# Shaping a nanobody against a pentapeptide repeat protein

The target is a pentapeptide repeat-containing protein from a Poribacteria bacterium, possibly just one domain of it.

Target sequence: MAERPTLEQVTEWVNFERRDELLAADMTGMVMTGAELWGGNLSGLNFRDCVFSGANLFGSDMREADLRGASLVGADLHRTNLRGAIYDDKTQLPPEFPTEDRGLIHERDLPDEEPND

Starting nanobody, numbered sequentially rather than by an antibody scheme: EVQLVESGGGLVQPGGSLRLSCAASGFSISDFWMSWVRQAPGKGLEWVSYIDPEGDDINYADSVKGRFTISRDNSKNTLYLQMNSLRAEDTASYYCARFVLYEEATKVWGQGTLVTVSS

All structures and binding effects here are computed predictions, not measurements, and may be mistaken.

## Contacts from CDR3 and CDR2

What does A105S do in the binder's CDR3 loop, where the alanine rests against the target's G39? Predicted binding is about the same, so the starting design remains the baseline. The serine only grazes target residues E17, G39, G40 and N41, and binder Y102 loses its hydrogen bond to target R79. The added hydroxyl seems to find no useful partner.

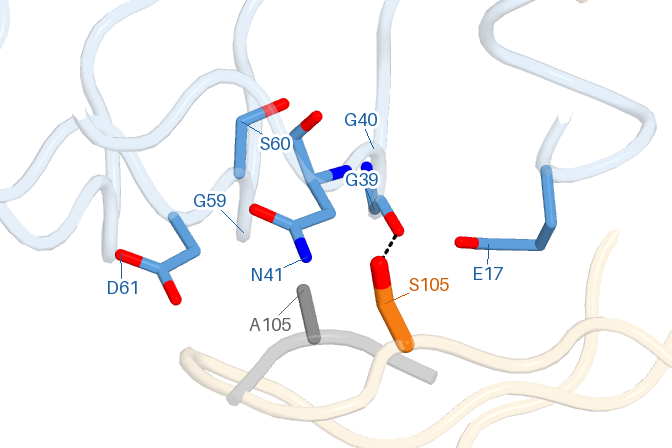
A105S near target E17, G39, G40 and N41, with the old side chain in gray, the new one in orange and target residues in blue. Throughout, dashed lines are the polar contacts of just the one model drawn; the description keeps to bonds found in a majority of the models.

How does the binder respond to Y50E in CDR2, where the tyrosine packs on the target's F58? Predicted binding is weaker. The variant has no reliable pose, so its new contacts cannot be read. A charged carboxylate is probably a poor substitute for an aromatic ring beside phenylalanine.

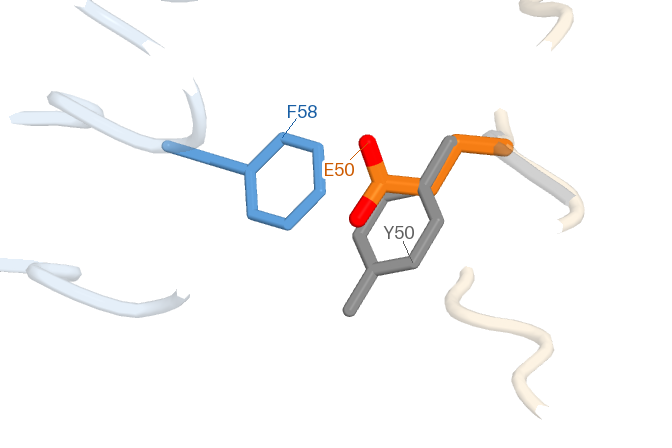
Y50E beside target F58, overlaid on the baseline pose.

## Along the CDR3 loop

What happens when L101E, E103D and K107T are made together? Binder L101 packs on target G59 and R79, and binder E103 hydrogen-bonds through its backbone to target R63. Binder K107 lies against target W38 and hydrogen-bonds to that residue's backbone and to target N15.

The combination makes predicted binding much weaker, and no dependable arrangement emerges. Losing the leucine's nonpolar surface or the lysine's reach could each be costly, but this variant cannot separate the replacements.

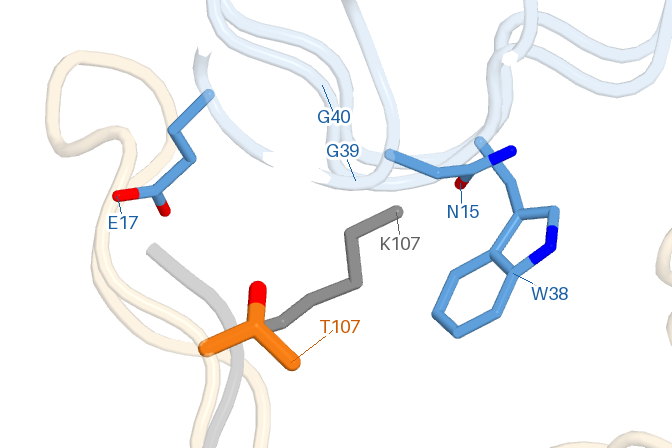
K107T near target N15, E17, W38 and G39, overlaid on the baseline pose.

How does K107Y fare alone, putting a ring where the binder's lysine meets target N15 and W38? Predicted binding is much weaker, with the variant's placement uncertain. Lysine offers a flexible hydrocarbon stem for packing and a charged tip for hydrogen bonding, and a rigid tyrosine probably cannot do both in the same space.

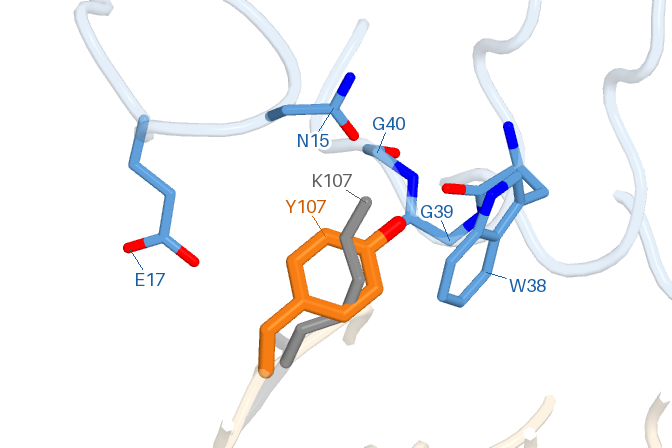
K107Y near target N15, E17 and W38, overlaid on the baseline pose.

What follows from E103L, at the binder position whose backbone bonds to target R63? The result is weaker predicted binding and no trustworthy pose. Leucine has the same backbone groups, so that bond alone does not explain the drop. The glutamate's negative charge may suit the neighborhood of the arginine.

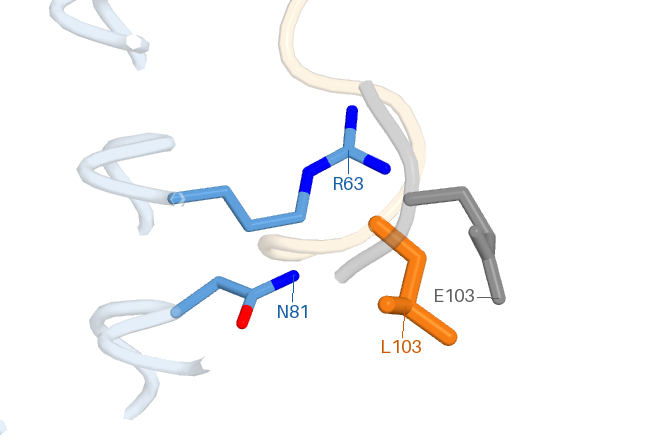
E103L with target R63 and N81.

What is the effect of L101V, which shortens the binder side chain lying on target G59 and R79? Predicted binding is stronger, and this variant becomes the baseline. The valine still packs on G59. Next door, binder Y102 gives up its hydrogen bond to R79, but gains a backbone-to-backbone bond with G59 and packs on target T80. A smaller nonpolar residue may let the loop settle closer to the target.

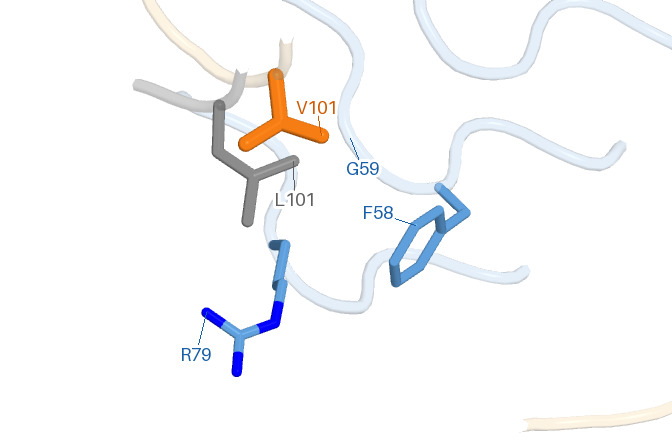
L101V with target F58, G59 and R79.

## Around the target's W38 and F58

How does K107L change things? In the new baseline, the binder's lysine packs on target W38 and G39, hydrogen-bonds to N15 and the W38 backbone, and uses its own backbone to bond with target E17. With leucine, predicted binding is much weaker and the pose is unresolved. Leucine can pack, but its side chain cannot donate hydrogen bonds, which suggests that nonpolar contact is not enough here.

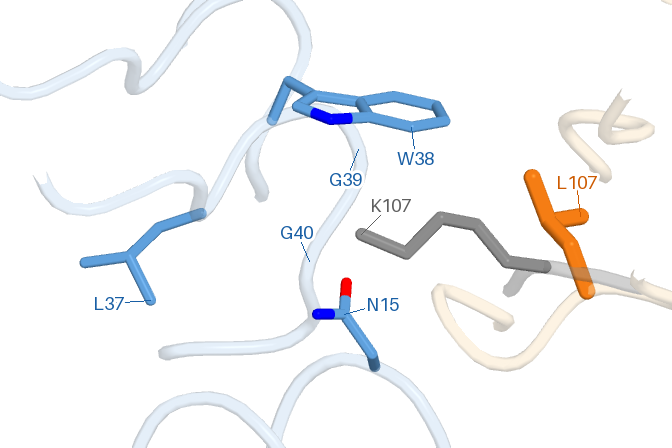
K107L near target N15, W38 and G39, overlaid on the baseline pose.

What does Y50E do now that V101 is present, with the binder's tyrosine still against target F58? This time predicted binding is much weaker, again without a settled pose. A loss in both backgrounds supports the idea that F58 prefers a ring to a charge as its neighbor.

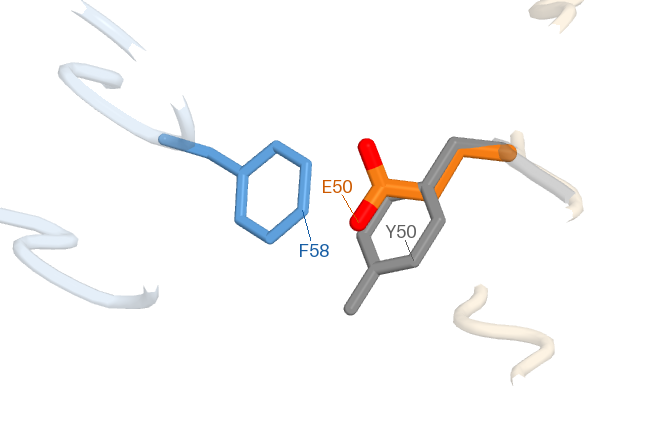
Y50E next to target F58, overlaid on the pose of the V101 baseline.

What about W33Q in CDR1, where the binder's tryptophan packs on target F58 and R79? Much weaker binding is predicted, and the variant cannot be placed with confidence. A broad indole ring suits both a phenyl ring and the flat, charged end of arginine. The smaller, polar glutamine probably covers neither well.

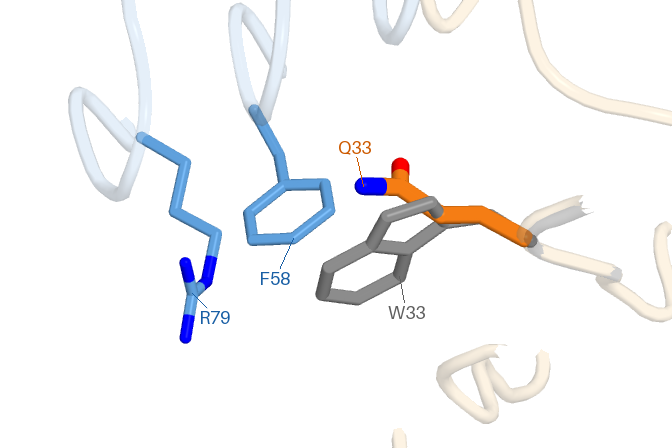
W33Q with target F58 and R79, overlaid on the baseline pose.

How does K107Y behave in the V101 background, where the binder's lysine touches target N15, E17, W38 and G39? Once more, predicted binding is much weaker and no clear pose is found. Every variant lacking this lysine has fared badly, consistent with a site that needs its length and charged tip together.

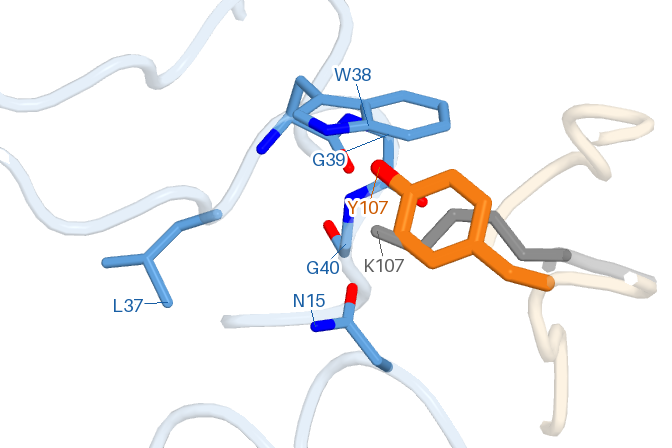
K107Y near target N15, W38 and G39, overlaid on the pose of the V101 baseline.

## The middle of CDR3 and the target's R79

What comes of Y102R, given that the binder's tyrosine packs on target T80 and N81 and pairs its backbone with that of target G59? Predicted binding is weaker. The arginine keeps no consistent contact with the target. Binder E104 also loses its backbone bond to target D61, and binder A105 no longer packs on target G39. A positive charge near target R79 may unsettle this stretch of the loop.

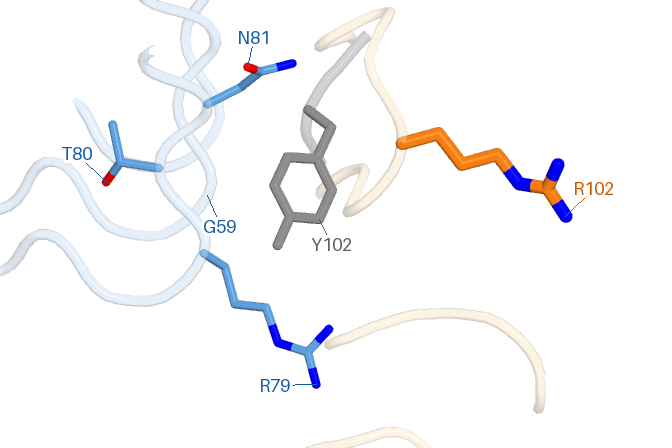
Y102R with target G59, R79, T80 and N81.

What do D57E, Y102S and E104Y do together? In CDR2, binder D57 forms a salt bridge with target R79. In CDR3, Y102 meets target G59, T80 and N81, while E104 bonds through its backbone to target D61.

Together they give stronger predicted binding, and all three enter the baseline. E57 keeps the salt bridge. S102 keeps the backbone pairing with G59, hydrogen-bonds to the backbone of R79, and bonds through its own backbone to N81. Y104 retains the D61 bond, adds one to target E17, and packs on target E17, G40, N41 and D61. Elsewhere in the binder, V101 gains packing on target F58 and R79, T106 bonds to E17, and A105 loses its packing on G39.

Serine may fit closely against the target's backbone, while tyrosine may cover more surface and removes a negative charge near E17 and D61. Both ideas are plausible, but no replacement can be credited individually.

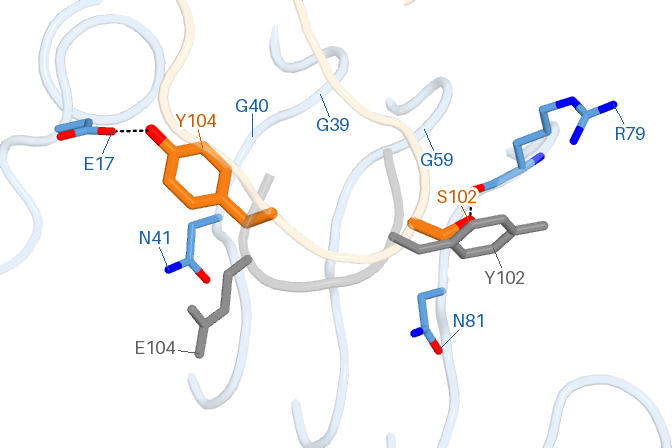
Y102S and E104Y with target E17, G40, N41, G59, R79 and N81.

## From the base of CDR3 to its middle

What is the result of F99D, where the binder's phenylalanine packs on both W38 and F58 of the target? Predicted binding becomes much weaker, leaving no credible pose. Aspartate takes away a ring shared by two aromatic neighbors and would probably bury a charge between them.

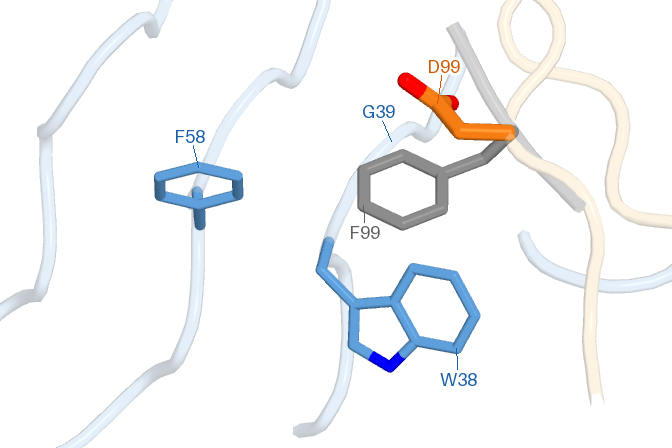
F99D with target W38, G39 and F58, overlaid on the baseline pose.

How does A97Y turn out at the base of CDR3, where the binder's alanine only brushes target W38? The variant is predicted to bind much more weakly, and its position on the target is uncertain. W38 is already surrounded by binder side chains, so a tyrosine may crowd the pocket or disturb the nanobody's own packing.

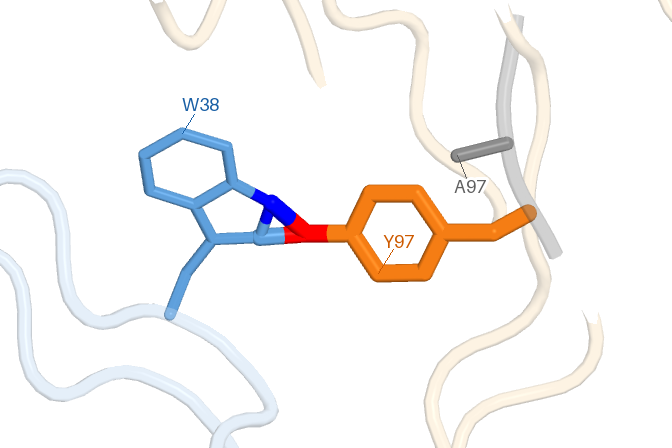
A97Y with target W38.

What does V101S do where the binder's valine now packs on target F58, G59 and R79? Predicted binding is much weaker, and no convincing pose results. Valine outperformed leucine, but shrinking further to a polar serine probably sacrifices needed packing. The position appears to favor a side chain that is both compact and nonpolar.

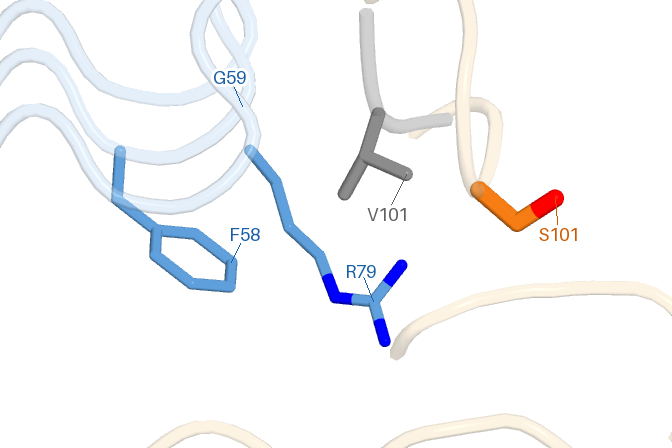
V101S with target F58, G59 and R79, overlaid on the baseline pose.

How does S102I affect the binder position that hydrogen-bonds to target G59, R79 and N81? It leaves predicted binding much weaker. Of those bonds, the isoleucine keeps only its backbone link to N81. The backbone bonds from binder W47 to target E36 and from binder Y104 to target D61 also disappear. Since the larger tyrosine was tolerated here earlier, size alone is an unlikely cause. Isoleucine's branching close to the backbone and its lack of a hydroxyl may matter more.

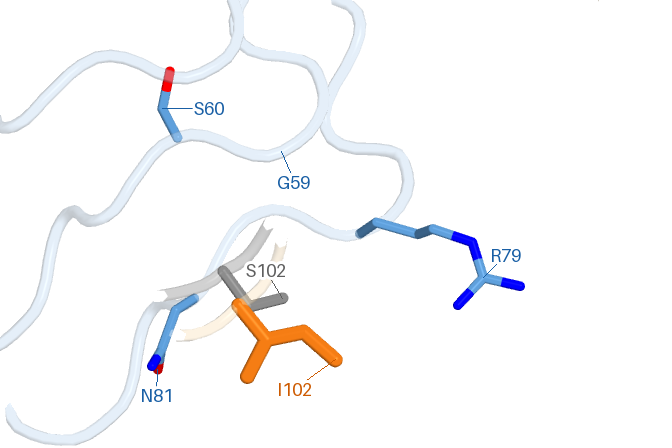
S102I with target G59, S60, R79 and N81.

What happens with V100Q, at a binder position that makes only glancing contact with target G39 and G59? Predicted binding is stronger, and the replacement is kept. The glutamine is just as marginal to the interface, and binder T106 loses its hydrogen bond to target E17. The contacts do not explain this gain.

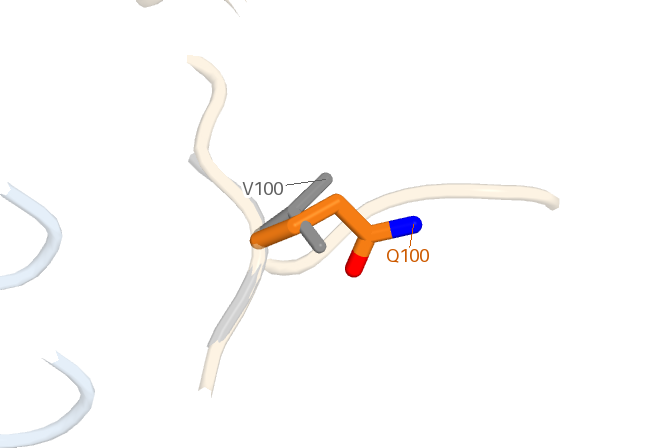
V100Q, with no target residue close enough to be drawn.

## The whole interface

The best design overall carries D57E, V100Q, L101V, Y102S and E104Y. Its predicted binding is much stronger than that of the starting nanobody, although the modelled interface is only moderately certain.

Final sequence: EVQLVESGGGLVQPGGSLRLSCAASGFSISDFWMSWVRQAPGKGLEWVSYIDPEGDEINYADSVKGRFTISRDNSKNTLYLQMNSLRAEDTASYYCARFQVSEYATKVWGQGTLVTVSS

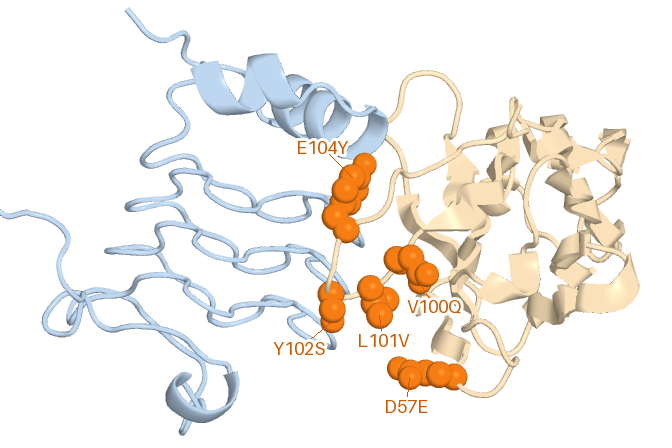
The final complex, with the target in pale blue, the binder in pale orange and the side chains that differ from the start as orange spheres.

The predictions favor a binder that encloses the target's W38 and F58 with largely aromatic side chains. Binder F99 touches both, while W33 and Y50 pack on F58, and the polar or charged replacements tried at these positions all weaken predicted binding. Binder S35, V37 and W109 also line W38, though none was varied. Lysine is favored at binder position 107, where it combines packing on W38 with hydrogen bonds to N15 and the target's backbone.

Near the target's G59 and R79, the predictions favor a compact nonpolar valine at binder position 101 and an acidic residue at 103. They also favor a set tested only together: glutamate at 57 for the salt bridge to R79, serine at 102 for close hydrogen bonding, and tyrosine at 104 over the target's E17, G40, N41 and D61. Glutamine is preferred at 100 for reasons that remain unclear.

The changes they disfavor are a bulky ring at binder position 97, serine at 101, arginine or isoleucine at 102, leucine at 103, loss of the lysine at 107, and negative charge against the target's aromatic rings.